# Substitutions in a nanobody against a carrier domain protein

The target is a carrier domain-containing protein from Candidatus Uhrbacteria, or possibly one domain of it. The site spans helices and loops where acidic side chains lie among hydrophobic ones.

Target sequence: MVTRQKLVVELIELICTTLHLEDDKDFKIIETTGLFTDIGIDSLDEADLAMAIEERFGISVRTDEIPKASETTVSNLVDLVMAKLATKTS

Starting nanobody: QVQLVESGGGLVQAGGSLRLSCVVSGSVKNVGYMGWYRQAPGKQRELVAAIRRTGTTYYVDSVKGRFTISKDNAKKTVYLQMNSLKPEDTADYFCNLKRYGYGNNHVWGQGTQVTVSS

Co-folded model of the target and the binder:
């Protein structure tokens, strides 16, 4: 059973590896980090993140399912993945 | 502290070729991709091609099969090879560097004009 806390850790790691963010020690991603306002992802990044999530978790994520509000955070992406995982288990 | 300098634009007849270059100077962290945008008079700036650090490329449909983006990491340079040029390719071409975690996540060059005559 994946806990939300474990998924937060896994998703932050996946974001960092997918976007190659390891070379800036001062840029830290936490659950409240804004996808658009703080990280600055765009549509190319959304496609890459969606594909990485699908491969890591065995779920289907379309780019139009990623919340687009400017205030969207890592926590919102975690909630999406949690919801997808919950429907997969049966 | 990071600068992009484009070169290689000019006037060319339809069916001809040009190679654009973009040299990166300075240092930057968290680079996601580099690419080329273009802007024709009266139109919005549009992404033409991009290349990620992994080498994965993206092209807008109107240039697929005609344009090739590539990079030379040793020279800190990104190229756009433009073949089979058409009058609708006429535009200012801008080099772009996408980075993450800055207030300004796109770094732009000053542009280089490409004019394709019929």
């Amino acid at each position: 059973m994946v806990t939300r806390q474990k998924l937060v850790v896994e998703l932050i790691e996946l974001i960092c590896t997918t976007l190659h963010l390891e070379d800036d020690k001062d840029f830290k991603i936490i659950e409240t980090t804004g996808l658009f306002t703080d990280i600055g992802i765009d549509s190319l990044d959304e496609a890459d993140l969606a594909m990485a999530i699908e491969e890591r978790f065995g779920i289907s994520v379309r780019t139009d399912e990623i919340p687009k509000a400017s205030e969207t955070t890592v926590s919102n992406l975690v909630d999406l993945v949690m919801a997808k995982l919950a429907t997969k288990t049966s | 502290q990071v600068q992009l300098v484009e070169s290689g634009g000019g006037l060319v007849q339809a069916g001809g070729s040009l190679r654009l270059s973009c040299v990166v100077s300075g240092s930057v962290k968290n680079v996601g991709y580099m690419g080329w945008y273009r802007q024709a008079p009266g139109k919005q700036r549009e992404l033409v091609a991009a290349i990620r650090r992994t080498g994965t490329t993206y092209y807008v449909d109107s240039v697929k099969g005609r344009f090739t983006i590539s990079k030379d990491n040793a020279k800190k340079t990104v190229y756009l090879q433009m073949n089979s040029l058409k009058p609708e390719d006429t535009a200012d071409y801008f080099c772009n560097l996408k980075r993450y975690g800055y207030g300004n996540n796109h770094v732009w060059g000053q542009g280089t004009q490409v004019t394709v005559s019929s």

Numbering runs sequentially along each chain, without an antibody scheme. The site's acidic residues include D24, D38, D42, D45 and D48, and its hydrophobic ones include L19, L21, I39 and L44. All structures and binding effects here are computed and would need confirming by experiment. Each design is made from the running best and compared with it.

## R53H

What happens when histidine replaces arginine 53 in CDR2?

R53H is predicted to strengthen binding and is carried forward. Arginine rests against target H20 and hydrogen-bonds to its backbone, while histidine keeps only the packing. A compact ring may suit this spot well enough to make the bond dispensable.

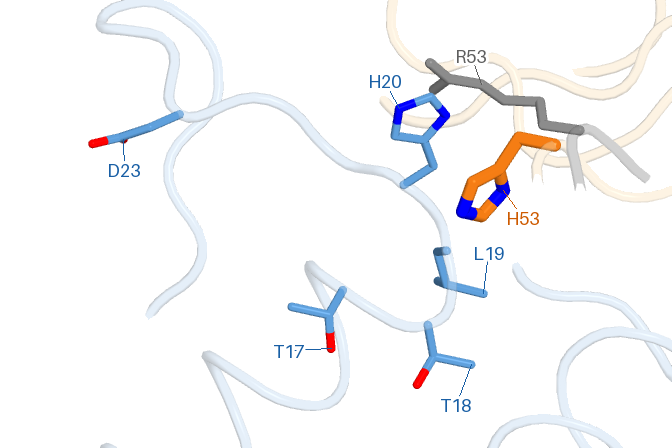
R53H near target L19 and H20, with the old side chain gray, the new one orange and target residues blue. The close-ups each come from a single predicted structure, whose polar contacts are dashed; some don't hold up in repeat predictions, and the text doesn't count them.

## N105Q

Does lengthening this CDR3 amide by one carbon matter?

With N105Q the modelled interface improves, giving a new running best. Asparagine only grazes target I39 and G40, whereas glutamine hydrogen-bonds to the I39 backbone and lies against G40, probably thanks to its reach. Binder Y102 also engages target D38, although binder K98 loses its salt bridges to target D42 and D45.

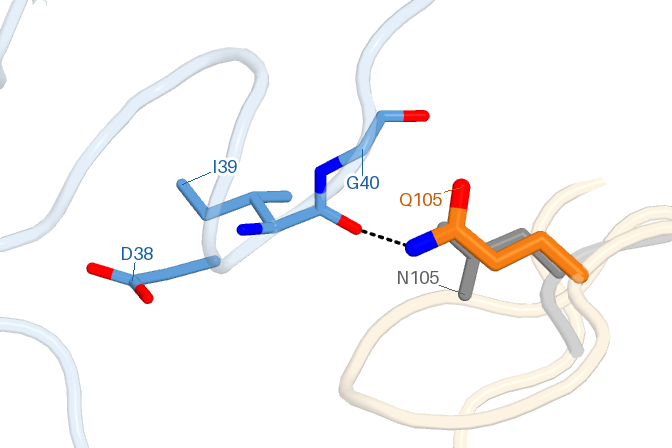
N105Q beside target D38, I39 and G40.

## Y100R

How does arginine fare in place of this CDR3 tyrosine?

Y100R is strongly disfavored by the calculation. Tyrosine nestles against target L19, L21, I39 and D45 and hydrogen-bonds to D45. The arginine design cannot be placed reliably, but a charge plausibly suits these largely hydrophobic neighbors poorly.

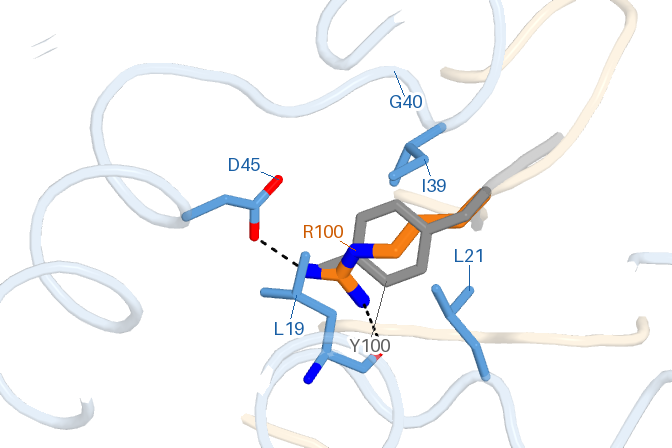
Y100R among target L19, L21, I39 and D45.

## Y58W

What does a larger ring do at position 58 in CDR2?

Predicted binding is weaker with Y58W. Either ring leans on target L44, and binder K29 gains a salt bridge to target D24, so the contacts do not explain the decline.

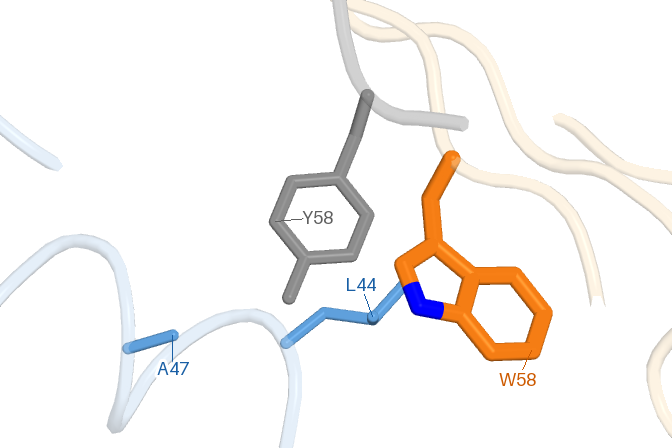
Y58W near target L44 and A47.

## R99I

What if arginine 99 in CDR3 becomes isoleucine?

The modelled interaction gets weaker with R99I. Neither residue touches the target consistently, so the effect may pass through loop shape. Binder Y102 trades its earlier contacts with target D38 for a backbone hydrogen bond, and binder Q105 loses its bond to target I39. New contacts elsewhere apparently do not compensate.

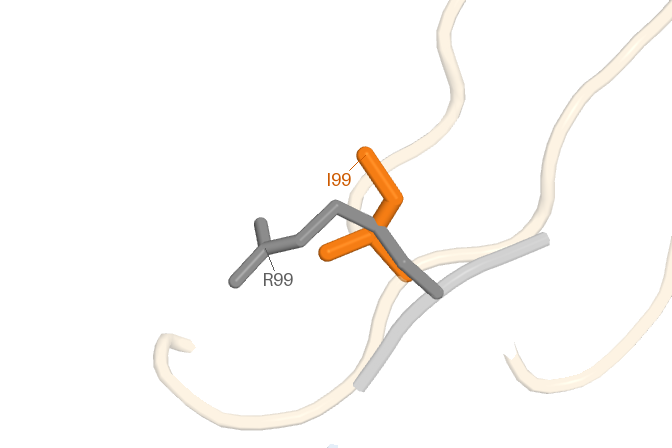
R99I, with no target residue close enough to draw.

## G103S

How does adding a small side chain here affect CDR3?

G103S is predicted to weaken binding greatly. Neither residue holds a lasting target contact, but binder Y102 lets go of target D38, even as binder K98 regains its salt bridges. Glycine may permit a backbone shape that serine resists.

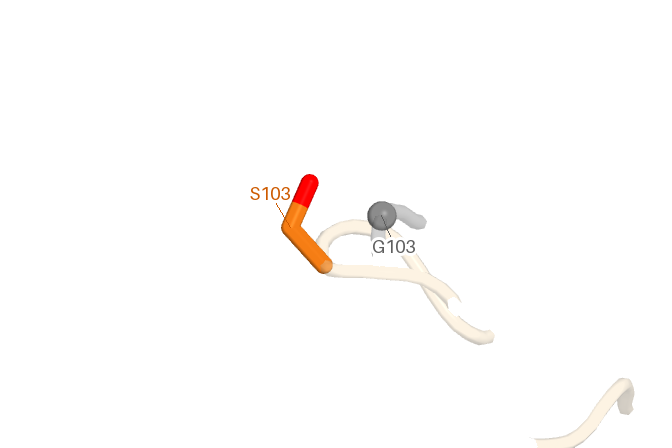
G103S, with no target residue near enough to show.

## Y58I

What comes of a branched aliphatic residue at position 58?

The modelled interface deteriorates sharply with Y58I. Isoleucine scarcely reaches target L44, where tyrosine packs, suggesting that hydrophobicity without reach is insufficient. Binder Y33 also loses packing against target D42, and binder Y102 its hydrogen bond to target D38.

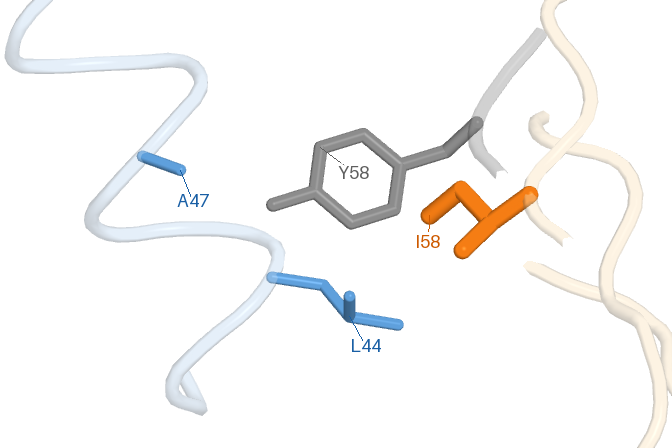
Y58I beside target L44 and A47.

## R52I

How does isoleucine compare with arginine 52 in CDR2?

Predicted binding is much weaker with R52I. Arginine forms salt bridges with target D45 and D48 on a helix. The new pose is uncertain, but isoleucine cannot supply that charge pairing, which is the likely cost.

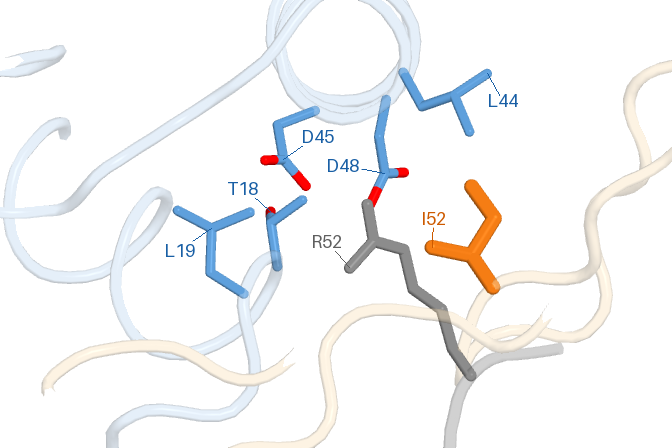
R52I near target L44, D45 and D48.

## Y33W

What follows from putting tryptophan at position 33 in CDR1?

The calculation heavily disfavors Y33W. Tryptophan keeps tyrosine's hydrogen bond to target D42 but loses its packing against D42 and L44. Binder Y58 also leaves target L44 as binder R52 meets it, suggesting that the bulkier ring rearranges its neighbors.

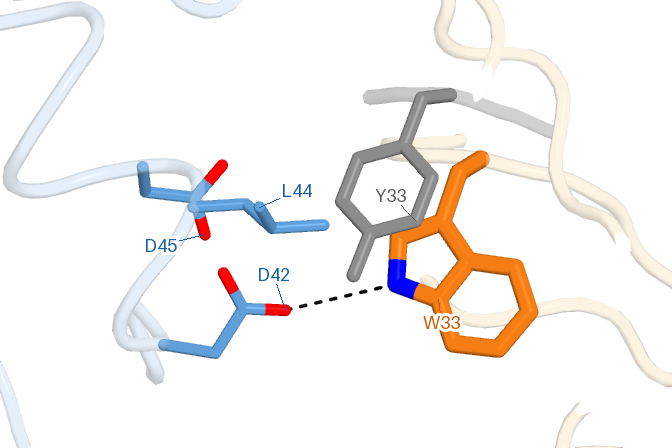
Y33W beside target D42, L44 and D45.

## Y100K

What does lysine do at position 100?

With Y100K the modelled interaction gets far weaker, and no dependable pose emerges. Lysine could in principle pair with target D45, but probably cannot replace the ring's fit against target L19, L21 and I39.

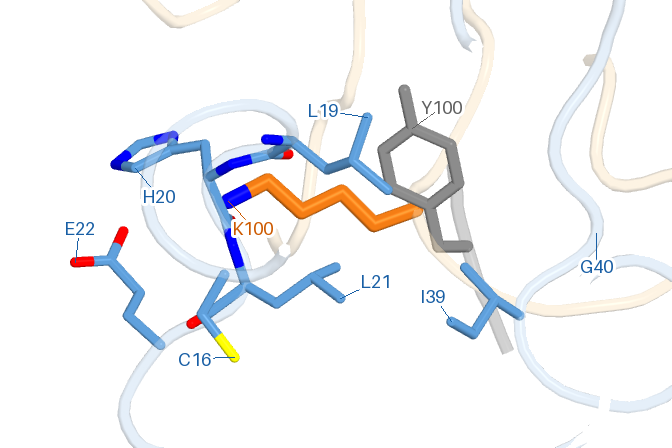
Y100K laid onto the earlier design's pose, near target L19, L21 and I39.

## Q105L

What if the amide at position 105 gives way to leucine?

Q105L is favored by the calculation and joins R53H in the running best. Leucine gives up the hydrogen bond to target I39 but still covers G40, while binder K98 recovers its salt bridges to target D42 and D45. Glycine leaves the target backbone accessible, and packing there seems to matter more than the bond.

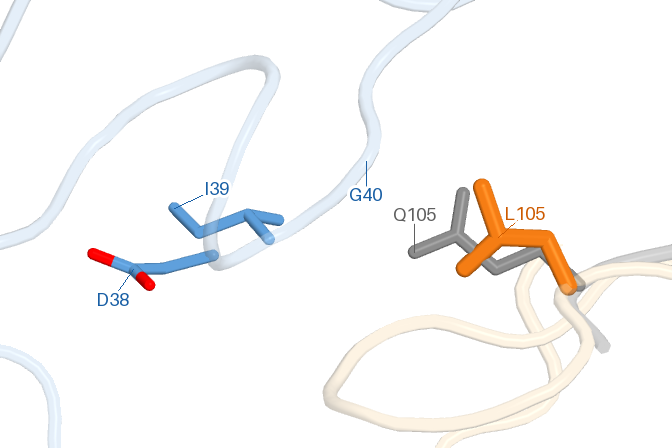
Q105L beside target D38, I39 and G40.

## R52H

How does histidine fare at position 52?

R52H is predicted to weaken binding substantially, and its placement is unresolved. Shorter than arginine and mostly uncharged at neutral pH, histidine is unlikely to reproduce the salt bridges to target D45 and D48.

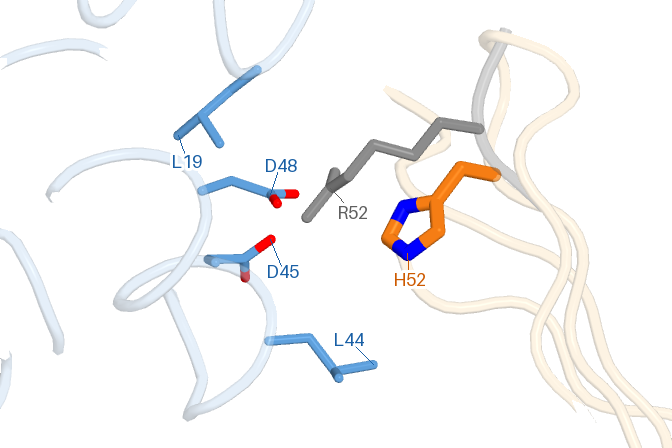
R52H near target L44, D45 and D48.

## R52Y

And what about tyrosine at the same position?

With R52Y the modelled interface deteriorates markedly. Tyrosine lies against target L44 and D48 and hydrogen-bonds to D45, but arginine's salt bridges are gone. Together with the isoleucine and histidine designs, this points to a need for positive charge.

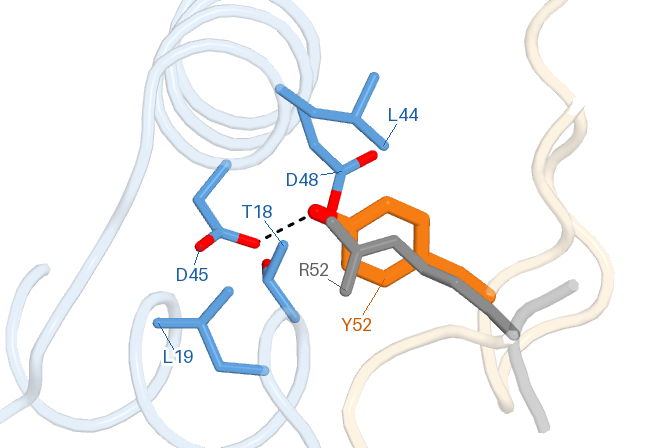
R52Y alongside target L44, D45 and D48.

## L105V

Does the size of the hydrophobic residue at position 105 matter?

Predicted binding is far weaker with L105V. Valine loses leucine's contact with target G40, and binder Y102 disengages from target D38. Reach may be the common thread, since glutamine and leucine settle against G40 while asparagine and valine do not.

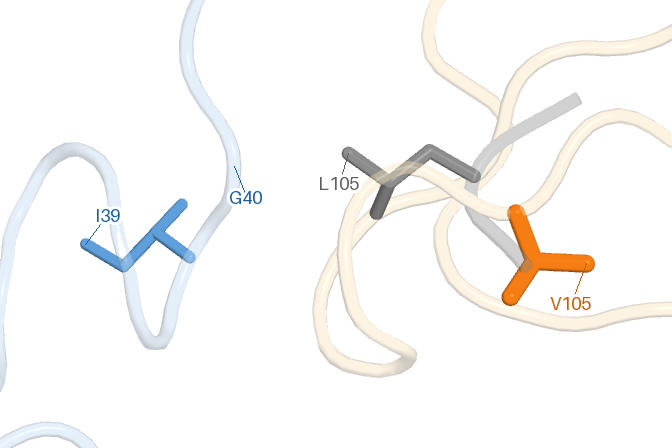
L105V near target I39 and G40.

## Y100Q

What does a neutral amide do at position 100?

Y100Q is strongly disfavored by the calculation and yields no trustworthy pose. Glutamine can form hydrogen bonds but lacks the broad face that tyrosine presents to target L19, L21 and I39. Ring loss, more than added charge, may therefore explain the arginine and lysine results too.

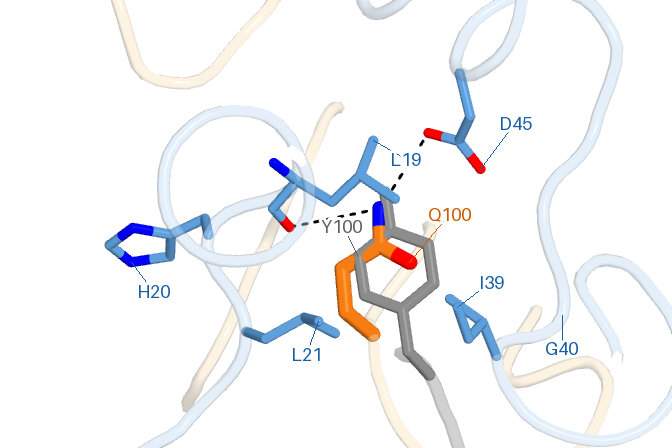
Y100Q among target L19, L21, I39 and D45.

## Y100F

What if tyrosine 100 sheds only its hydroxyl?

Y100F is predicted to weaken binding, though less severely than the other substitutions here. Phenylalanine retains the packing and adds target I41, but cannot hydrogen-bond to D45. Salt bridges from binder R52 to target D45 and binder K98 to target D42 also disappear, so the hydroxyl may help organize this polar network.

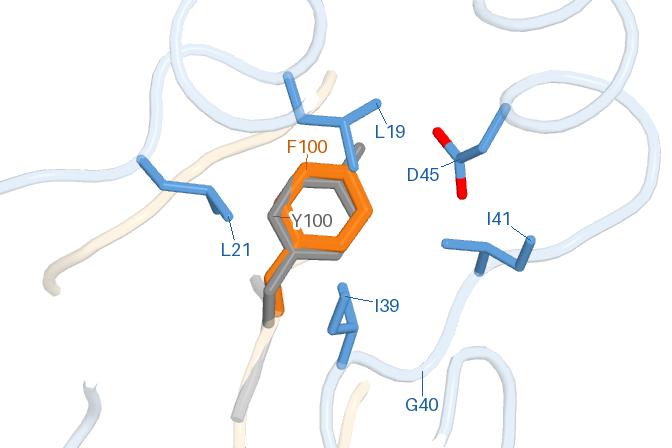
Y100F among target L19, L21, I39, I41 and D45.

## Y33Q

How does glutamine compare with tyrosine 33?

The modelled interaction gets much weaker with Y33Q, and its geometry is uncertain. Tyrosine both hydrogen-bonds to target D42 and rests against D42 and L44, a combination that a flexible amide probably cannot match.

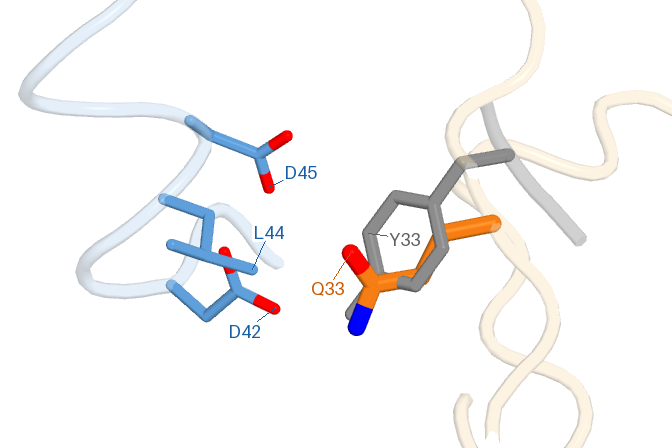
Y33Q near target D42, L44 and D45.

## R53H/Q105L in the finished nanobody

The best design overall carries R53H/N105L relative to the start, with leucine reached through glutamine. Its predicted binding is much stronger than the starting nanobody's.

Final sequence: QVQLVESGGGLVQAGGSLRLSCVVSGSVKNVGYMGWYRQAPGKQRELVAAIRHTGTTYYVDSVKGRFTISKDNAKKTVYLQMNSLKPEDTADYFCNLKRYGYGNLHVWGQGTQVTVSS

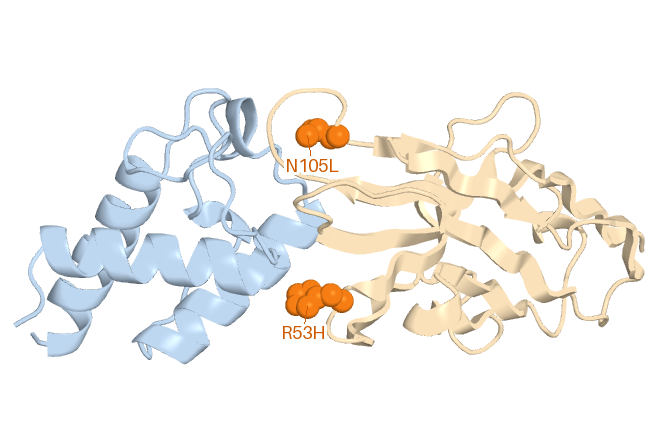
The whole final complex, with the target pale blue, the binder pale orange and the R53H/N105L side chains as orange spheres.

## What this target wants from a binder

The predictions favor tyrosines that join hydrophobic packing to a hydrogen bond with an acid. Binder Y100 covers target L19, L21 and I39 while bonding to D45, and binder Y33 covers target L44 while bonding to D42. They also favor arginine at binder position 52, facing target D45 and D48.

Around this core, the preferred binder residues are histidine at 53 against target H20, tyrosine at 58 against target L44, and leucine at 105 against target G40. Binder N30, L47, K98, G101 and Y102 also contact the target in the model, but no substitution tests them.

The calculations argue against removing the charge at binder position 52, replacing or enlarging the rings at 33 and 58, losing the ring or hydroxyl at 100, and shortening 105. They also favor retaining binder R99 and G103, which may shape CDR3 without steadily touching the target. Although the site is acidic, positive charge is no general remedy: it is favored at 52, dispensable at 53 and disfavored in place of Y100.